# A nanobody against a Streptomyces DUF3006 protein

The surface that the nanobody covered on its target, a DUF3006 domain-containing protein from Streptomyces, was built largely from loops. Some offered tryptophan and proline rings, another carried a run of charged side chains, and a helix added a hydrophobic patch.

Target sequence: MSPTLHHEYDVRVLAVRPWGLDVVLPDGAAGQIVNAKDPHWPDGDQEASVATVIRAVVLDDERDPVRLSALADDRAIARSLREGAAG

Starting nanobody: EVQLVESGGGVVQPGGSLRLSCAASGFTFSDYFMYWYRQAAGIERELIASIESGGTTAYVDSVKGRFTISRDNSENTMYLQMNSLRAEDTGLYYCAAEPVNPAIRGYEYWGQGTLVTVSS

The two are predicted to dock like this:
């Protein structure tokens, strides 16, 4: 099952990179969360998230790996967009 | 057409200063977050500074206090003032832009990069 734009997923953090996080989605698809979309950048401990599961929303499903955001505001806006489009 | 054009790179001695510019066209500049990345040989690009459309900034520790990101929305230009340069600041510096509104499919725009070499 392919990741869907503006849908949220529980993703597992595989590694911290200088640009952000490598993650994996529940279906095994690769994903990335750039540092600007990680609430722990720049001041938090990004290495502590490795091997944990975080909630993230797909912002770009036309890339491989897909791009996601872990920002609460982005997740809330995306949720509103999904609900508006369904209406 | 969307363009991001970096300039201001060059060769400088340790302790020196450079000011990089990123001139943007083809999109509404004030609707975008702007970023500086750098890429040193043998490592992946690193996000070193960000500036929100309203002016809020963030920096990685390795540049905090030495680099200042700024933007002039009236001139569609972002800047990076780089002071107290060190050899480890050597690299290719890219500007990048990302829409503030996540409803816009998350298309990132990138410049071609400008080279900064810090050497004796």
């Amino acid at each position: 099952m392919s990741p869907t734009l503006h849908h949220e997923y529980d993703v597992r953090v595989l590694a911290v990179r200088p640009w952000g996080l490598d993650v994996v989605l529940p279906d095994g698809a690769a994903g990335q969360i750039v540092n600007a979309k990680d609430p722990h950048w720049p001041d938090g401990d990004q290495e502590a998230s490795v091997a944990t599961v975080i909630r993230a929303v797909v912002l770009d499903d036309e890339r491989d790996p897909v791009r996601l955001s872990a920002l609460a505001d982005d997740r809330a806006i995306a949720r509103s967009l999904r609900e508006g489009a369904a209406g | 057409e969307v363009q991001l054009v970096e300039s201001g790179g060059g060769v400088v001695q340790p302790g020196g200063s450079l000011r990089l510019s990123c001139a943007a066209s083809g999109f509404t500049f004030s609707d975008y977050f702007m970023y500086w990345y750098r890429q040193a040989a043998g490592i992946e690009r690193e996000l070193i500074a960000s500036i929100e459309s309203g002016g809020t900034t963030a920096y990685v520790d390795s540049v905090k206090g030495r680099f200042t990101i700024s933007r002039d929305n009236s001139e569609n230009t972002m800047y990076l003032q780089m002071n107290s340069l060190r050899a480890e600041d050597t690299g290719l510096y890219y500007c990048a832009a990302e829409p503030v509104n996540p409803a816009i499919r998350g298309y990132e725009y990138w410049g071609q990069g400008t080279l900064v070499t810090v050497s004796s």

All structures and binding effects described here were computed, and none was measured. Residues are numbered sequentially along each chain, without an antibody numbering scheme.

In the starting model, the binder's framework lay against target Pro18 and Trp19 and joined CDR2, the second of its binding loops, around target Trp41. CDR1 met target Ala36, while CDR3 reached both the helix and the charged region around target Asp61, Glu62 and Arg67. Each variant was made from, and compared with, the best design so far, called the template.

## The charged patch, the Trp41 loop and the helix

Aspartate in place of binder Glu108 left predicted affinity about the same. The glutamate, in CDR3, had formed a salt bridge with target Arg67. The shorter acid kept that partner and also paired with target Arg63, but the added contact brought no clear advantage, and the template retained glutamate.

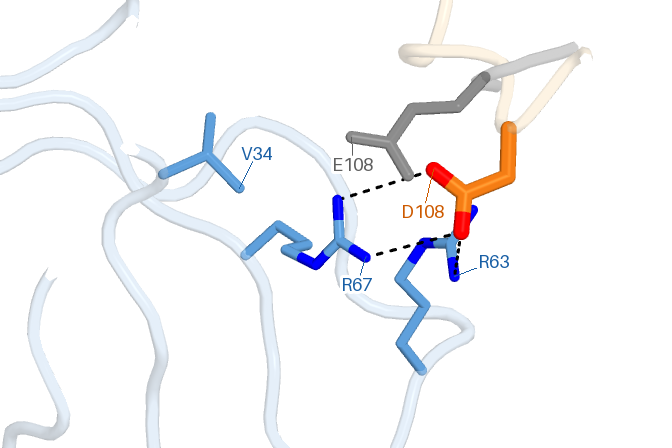
Aspartate (orange, the new side chain) in place of binder Glu108 (gray, the old one), with target Val34, Arg63 and Arg67 in blue. Throughout, dashed lines are the polar contacts of just the one model drawn; the discussion ignores those that don't recur across predictions.

Leucine in place of Ala58, in the binder's CDR2, was disfavored by the calculation. Alanine had rested its methyl group against target Trp41 and Pro42, whereas the leucine variant could not be placed reliably. A larger, branched side chain may have fitted poorly against those rings.

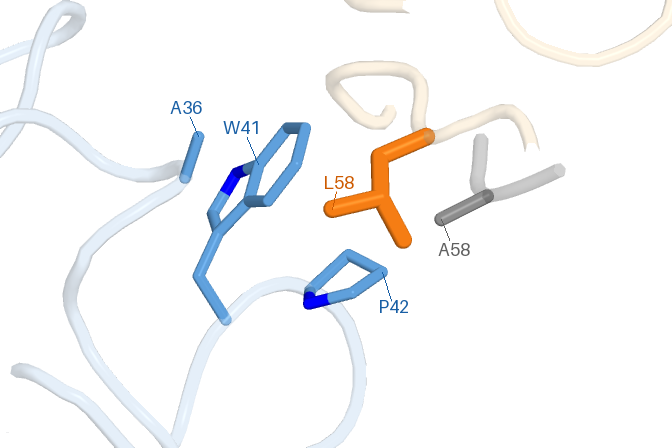
Leucine in place of binder Ala58, with target Ala36, Trp41 and Pro42.

Asparagine in place of binder Arg105 brought a large predicted loss. This CDR3 arginine had formed salt bridges with target Asp61 and Glu62, and without it the binding arrangement became uncertain. Asparagine, being short and neutral, probably lacked both the reach and the charge that this acidic loop called for.

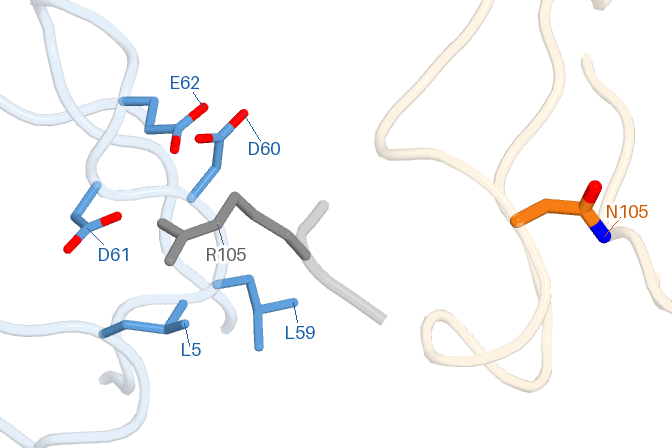
Asparagine in place of binder Arg105, overlaid on the template's pose beside target Asp60, Asp61 and Glu62.

With tyrosine in place of Ala103, also in the binder's CDR3, predicted affinity decreased sharply. Alanine had sat against Leu81 on the target's helix. No dependable model of the new complex emerged, so crowding of the helix by the aromatic ring remained only a plausible explanation.

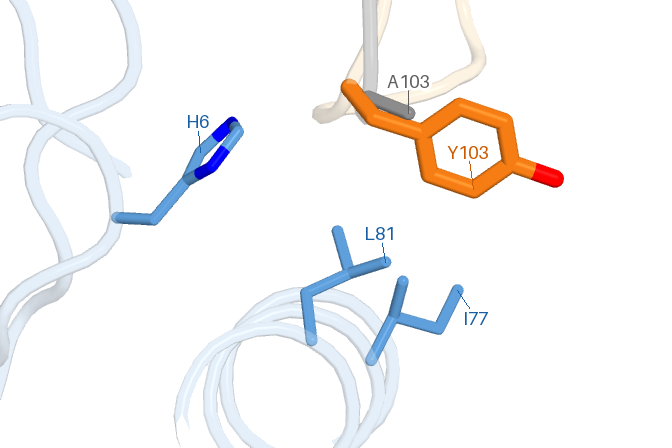
Tyrosine in place of binder Ala103, with target His6, Ile77 and Leu81.

Tyrosine in place of binder Ala58 was far inferior by the score. Alanine's contact with target Trp41 and Pro42 gave way to a poorly defined complex. Aromatic side chains often stack well with tryptophan and proline, but stacking requires room and a suitable angle, which this position may not have offered.

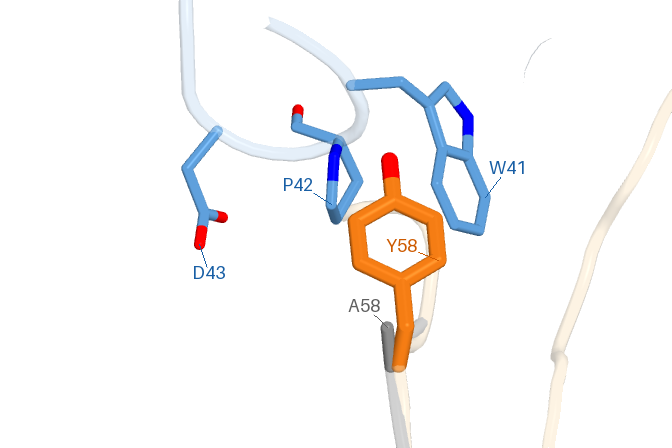
Tyrosine in place of binder Ala58, superimposed on the template's pose near target Trp41, Pro42 and Asp43.

Tyrosine in place of Glu98 together with tryptophan in place of Arg105, both in the binder's CDR3, was strongly disfavored. Glu98 had only grazed target Lys37, while Arg105 had paired with the target's acidic loop. The variant's position on the target was unresolved. Losing the arginine was a likely cause, given the asparagine result, although the effects of the two changes could not be separated.

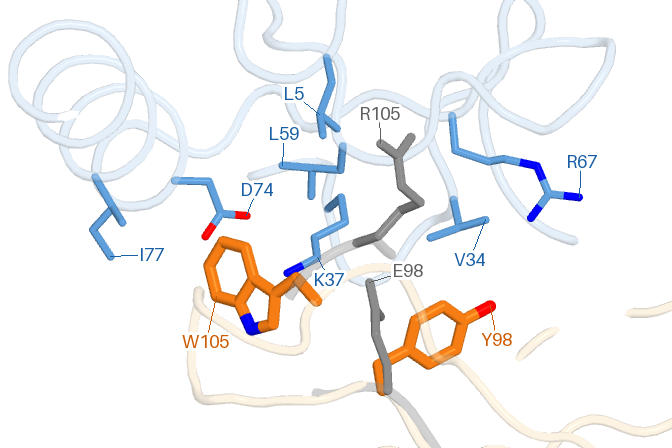
Tyrosine in place of binder Glu98 and tryptophan in place of Arg105, laid onto the template's pose, with target residues including Val34, Lys37, Leu59 and Arg67.

Tyrosine in place of binder Glu108 gave a predicted loss. The change removed the carboxylate that had paired with target Arg67, and no trustworthy pose showed what replaced it. An aromatic ring can associate with arginine, but here it seemed a poor substitute for an opposite charge.

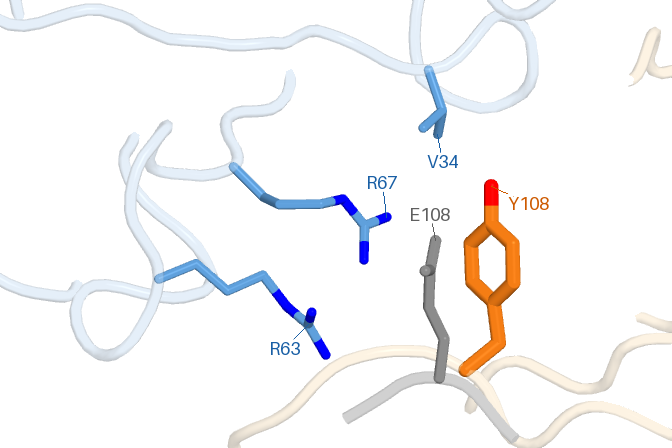
Tyrosine in place of binder Glu108, with target Val34, Arg63 and Arg67.

Tryptophan in place of binder Glu108 was also inferior by the score. It could not reproduce the salt bridge to target Arg67, and its own contacts were uncertain. With aspartate tolerated and both aromatics disfavored, the position appeared to prefer an acid.

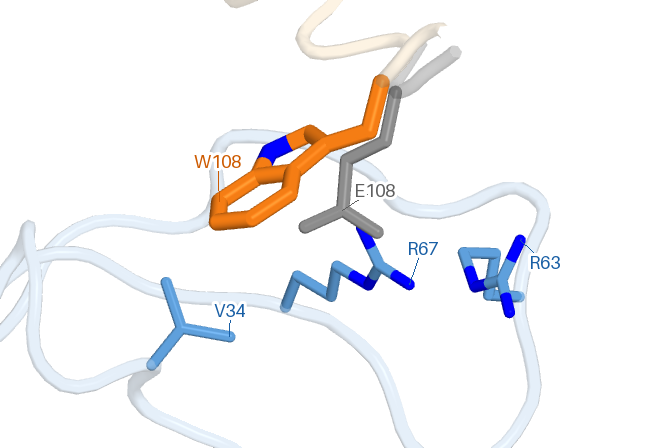
Tryptophan in place of binder Glu108, near target Val34, Arg63 and Arg67.

When the binder carried phenylalanine in place of Arg105 and aspartate in place of Glu108, predicted affinity decreased. The original residues had made salt bridges across the target's charged patch, but the variant had no well-supported binding geometry. Because aspartate alone had been neutral, suspicion fell on phenylalanine, which offered no charge to target Asp61 and Glu62. The starting design remained the template.

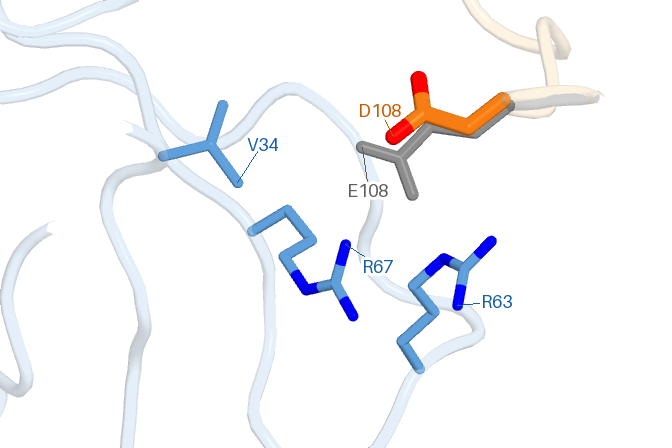
Aspartate in place of binder Glu108, with the variant overlaid on the template's pose beside target Val34, Arg63 and Arg67.

## CDR2 beside target Trp41 and Pro42

Lysine in place of binder Ala58 produced a large predicted gain, and this variant became the template. Lysine lay against target Trp41 and Pro42, as alanine had. Elsewhere, binder Leu47 gained a hydrogen bond between its backbone and that of target Pro18, and binder Arg105 came into contact with target Leu5.

Lysine's flexible, unbranched chain may have followed the rings in a way that leucine and tyrosine could not. Its positive charge may also have suited a loop bearing target Asp43, although the model showed no salt bridge between them.

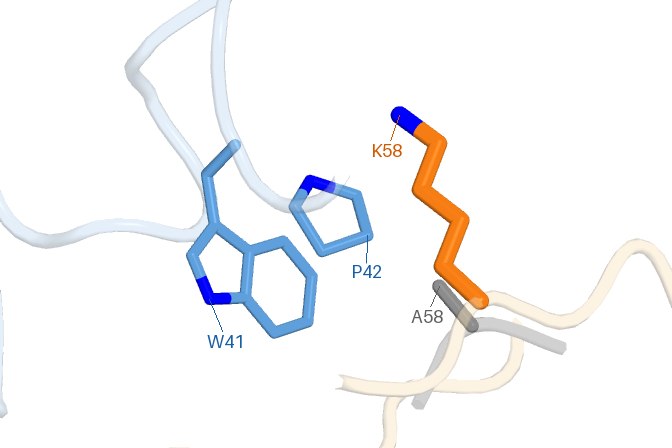
Lysine in place of binder Ala58, with target Trp41 and Pro42.

Lysine in place of the neighboring binder Tyr59 made no appreciable difference to the score. Both side chains merely brushed target Pro42, and the contact between binder Arg105 and target Leu5 disappeared at no evident cost. Position 59 seemed too peripheral for its chemistry to matter much, and tyrosine stayed.

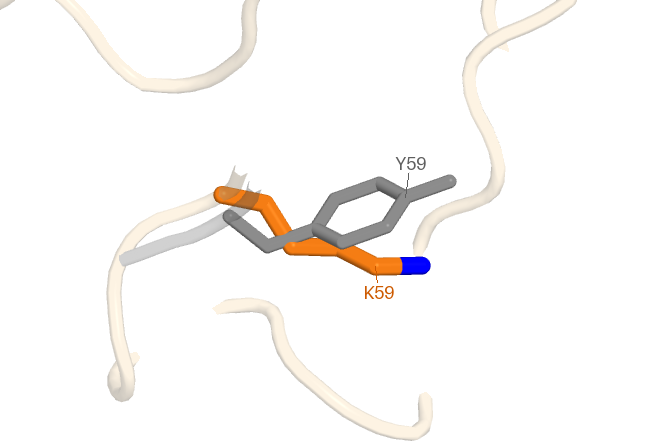
Lysine in place of binder Tyr59, with no target residue near enough to be drawn.

## The target surface from Val34 to Lys37, and the helix

Phenylalanine in place of Tyr35 in the binder's CDR1, combined with glutamine in place of Glu98 in CDR3, was superior by the score. Both changes entered the template. Phenylalanine preserved the ring's contact with target Ala36, while glutamine kept a glancing approach to target Lys37 and added one to Val34.

Further along CDR3, binder Pro102 gained contact with target Asp74, and binder Arg105 formed a salt bridge with target Asp60 while leaving Leu5. The benefit may thus have come through a small adjustment of the loop, but this variant alone could not assign it to either change.

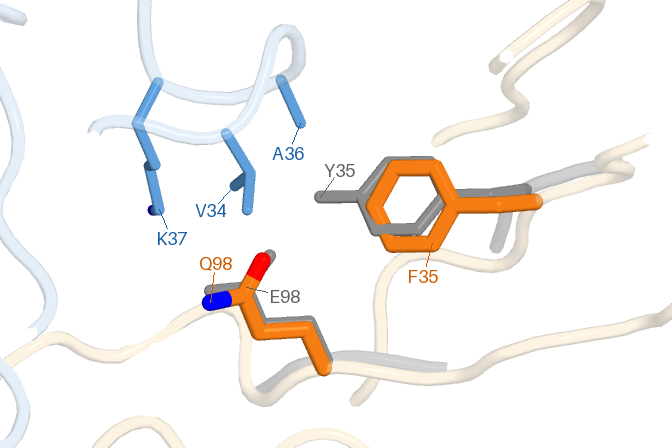
Phenylalanine in place of binder Tyr35 and glutamine in place of Glu98, with target Val34, Ala36 and Lys37.

Glutamate in place of both Gln98 and Ala103 of the binder caused a large predicted loss. Position 98 still made only marginal contact, and Glu103 met target Leu81 as alanine had. However, binder Tyr37 lost contact with target Trp19, and binder Arg105 lost its salt bridge to target Asp60. Setting a carboxylate against leucine was probably costly, as was adding negative charge to a loop facing acidic residues. The share of each change was unknown.

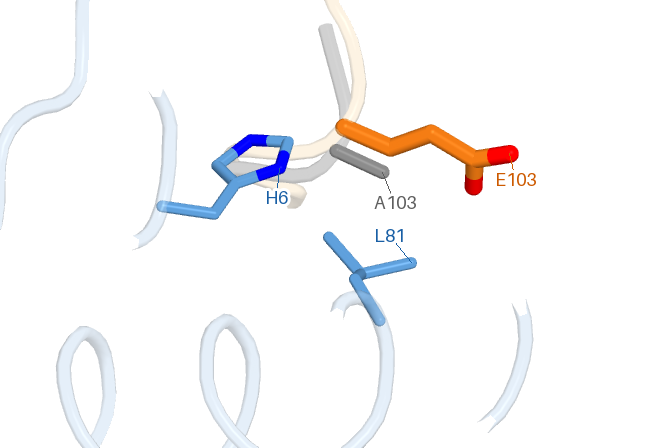
Glutamate in place of binder Ala103, with target His6 and Leu81.

Tyrosine in place of binder Phe35 scored about level with the template, which kept phenylalanine. Either ring rested on target Ala36, and a new hydrogen bond from binder Tyr107 to target Glu62 brought no clear benefit. Since restoring the hydroxyl group mattered so little, glutamine at position 98 was the likelier source of the earlier paired gain.

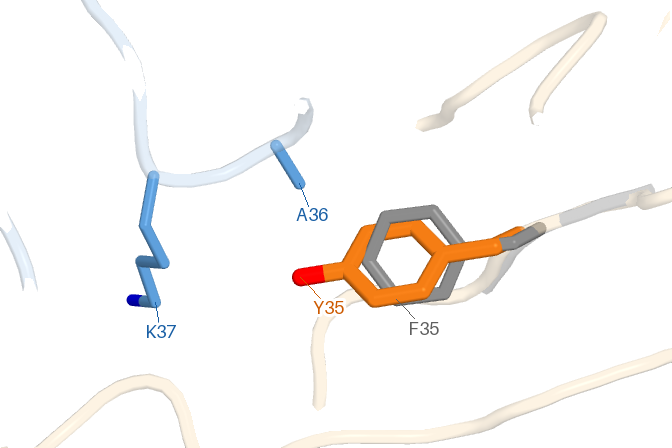
Tyrosine in place of binder Phe35, with target Ala36 and Lys37.

## CDR2 and the target's arginines

Serine in place of binder Glu52, along with aspartate in place of Glu108, was disfavored by the calculation. Neither residue at position 52, in CDR2, held a consistent contact with the target. In the current template, Glu108 paired with both target Arg63 and Arg67, whereas aspartate reached only Arg63. The salt bridge from binder Arg105 to target Asp60 was also lost. The shorter acid, harmless in the starting design, may have mattered in this setting, though an indirect effect of serine could not be excluded.

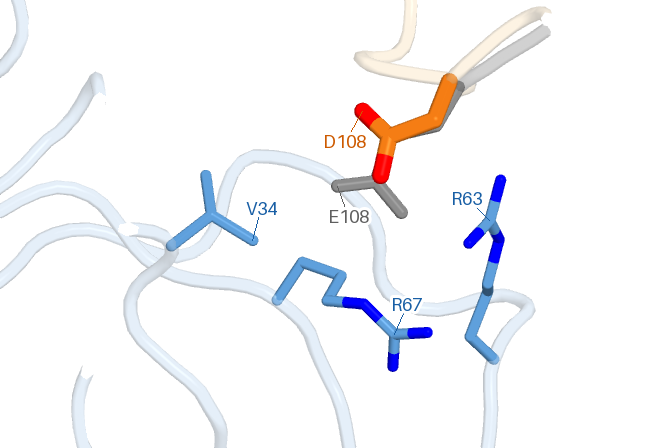
Aspartate in place of binder Glu108, with target Val34, Arg63 and Arg67.

With methionine in place of binder Ser50 and aspartate in place of Glu108, predicted affinity decreased. Methionine kept serine's contact with target Trp41 and extended to Ala36. Aspartate this time paired only with target Arg67. Binder Tyr107 gained a hydrogen bond to target Glu62, while binder Arg105 again lost its salt bridge to Asp60. The shared pattern suggested that glutamate's extra length helped span the target's arginines, but neither variant tested aspartate alone on this template.

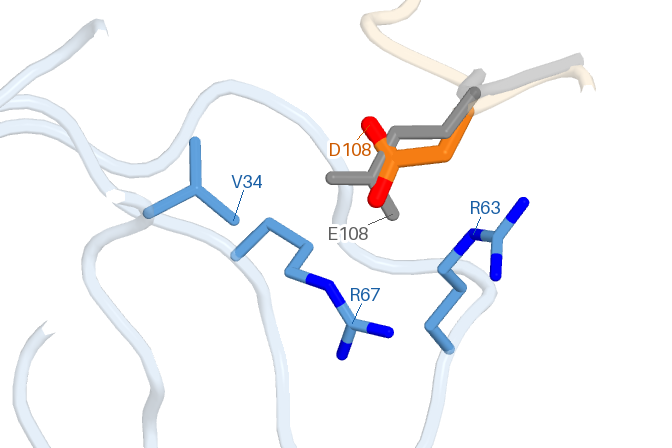
Target Val34, Arg63 and Arg67 around aspartate in place of binder Glu108.

Isoleucine in place of binder Lys58 was far inferior by the score. It still touched target Trp41 and Pro42, but binder Ser50 lost contact with Trp41, and binder Arg105 lost both its packing and its salt bridge with target Asp60. Isoleucine is uncharged and branches next to the backbone, so it may have altered how the binder sat. As with leucine and tyrosine, hydrophobic bulk did not appear to be what this position needed.

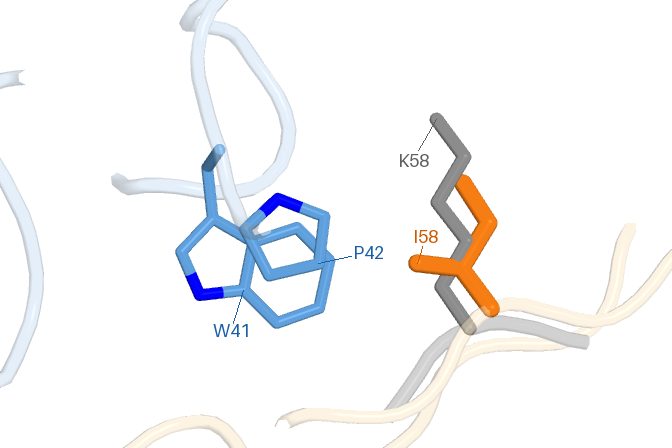
Isoleucine in place of binder Lys58, with target Trp41 and Pro42.

## CDR1 and the neighboring CDR3

Tryptophan in place of binder Phe35, together with lysine in place of Tyr107, led to a large predicted loss. The larger ring added target Val34 to its contact with Ala36. Lysine formed salt bridges with target Asp60 and Glu62, where tyrosine had only skimmed Asp60. Binder Phe33 and Val100 also engaged target Lys37, and binder Asn101 met Ile77.

Established CDR3 contacts were lost in exchange: the backbone hydrogen bond of Pro102 with target His6, and the packing of Ala103 against target Leu81 and of Arg105 against target Asp60. Either change might have displaced the loop. Attractive new contacts did not guarantee a better design when the existing ones were disturbed.

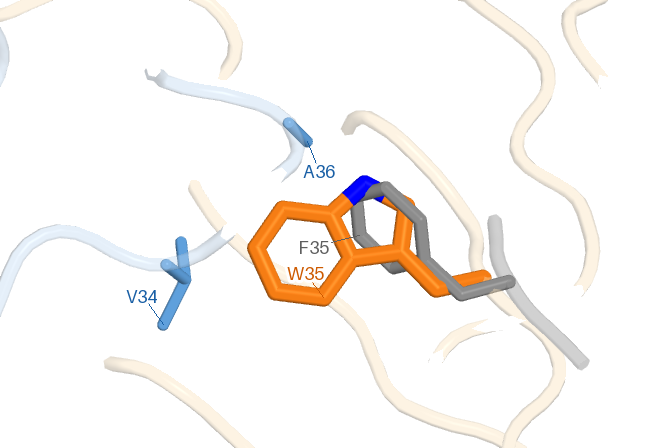
Tryptophan in place of binder Phe35, with target Val34 and Ala36.

Aspartate in place of Phe33, in the binder's CDR1, increased predicted affinity and was carried forward. Phenylalanine had scarcely reached target Lys37, and aspartate made no persistent contact, so direct contacts did not explain the result. Longer-range attraction to that lysine was one possibility.

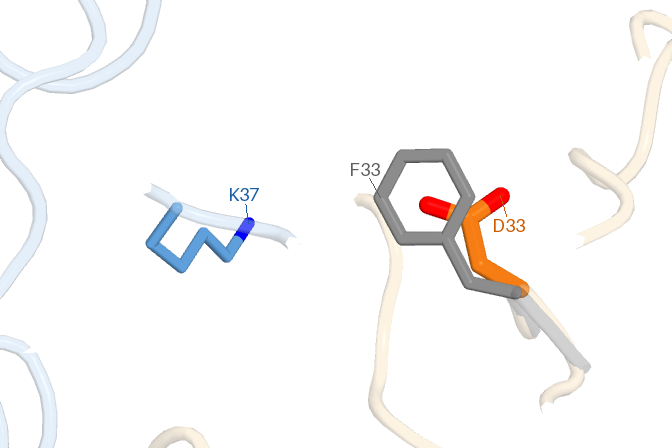
Aspartate in place of binder Phe33, with target Lys37.

## The whole interface

The Asp33 variant was the best design overall, far superior to the start by the score, and its interface was predicted with confidence. It carried aspartate in place of Phe33, phenylalanine in place of Tyr35, lysine in place of Ala58 and glutamine in place of Glu98.

Final nanobody: EVQLVESGGGVVQPGGSLRLSCAASGFTFSDYDMFWYRQAAGIERELIASIESGGTTKYVDSVKGRFTISRDNSENTMYLQMNSLRAEDTGLYYCAAQPVNPAIRGYEYWGQGTLVTVSS

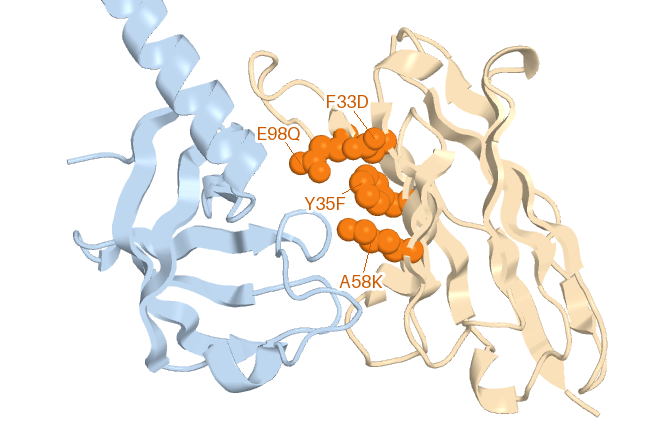
The whole final complex, with the target in pale blue, the binder in pale orange and the side chains that differ from the start as orange spheres.

The predictions favored a binder whose CDR3 matched the target's charged patch, with arginine at position 105 facing target Asp61 and Glu62 and an acid at 108, probably best as glutamate, facing target Arg63 and Arg67. Against the target's helix, they favored a small nonpolar residue at binder position 103, beside Pro102. At target Trp41 and Pro42, the preferred partner was a slender, positively charged lysine at position 58. Either phenylalanine or tyrosine at binder position 35 served to cover target Ala36. At the margins, aspartate was favored at 33, and glutamine apparently at 98.

The modelled interface also rested on positions that were never varied. Binder Tyr37 and Glu44 through Leu47 held the target's loop from Arg17 to Trp19 through packing, hydrogen bonds and a salt bridge. Binder Leu47 and Val60 flanked target Trp41, binder Lys64 paired with target Asp43, and binder Gly106 bonded to the backbone of target Leu59.

The calculations argued against neutral replacements for binder Arg105, aromatics at 108, branched or aromatic residues at 58, and bulk or probably negative charge at 103. More broadly, they favored designs that kept CDR3 seated against both the helix and the acidic loop over one that gained contacts at the expense of that fit.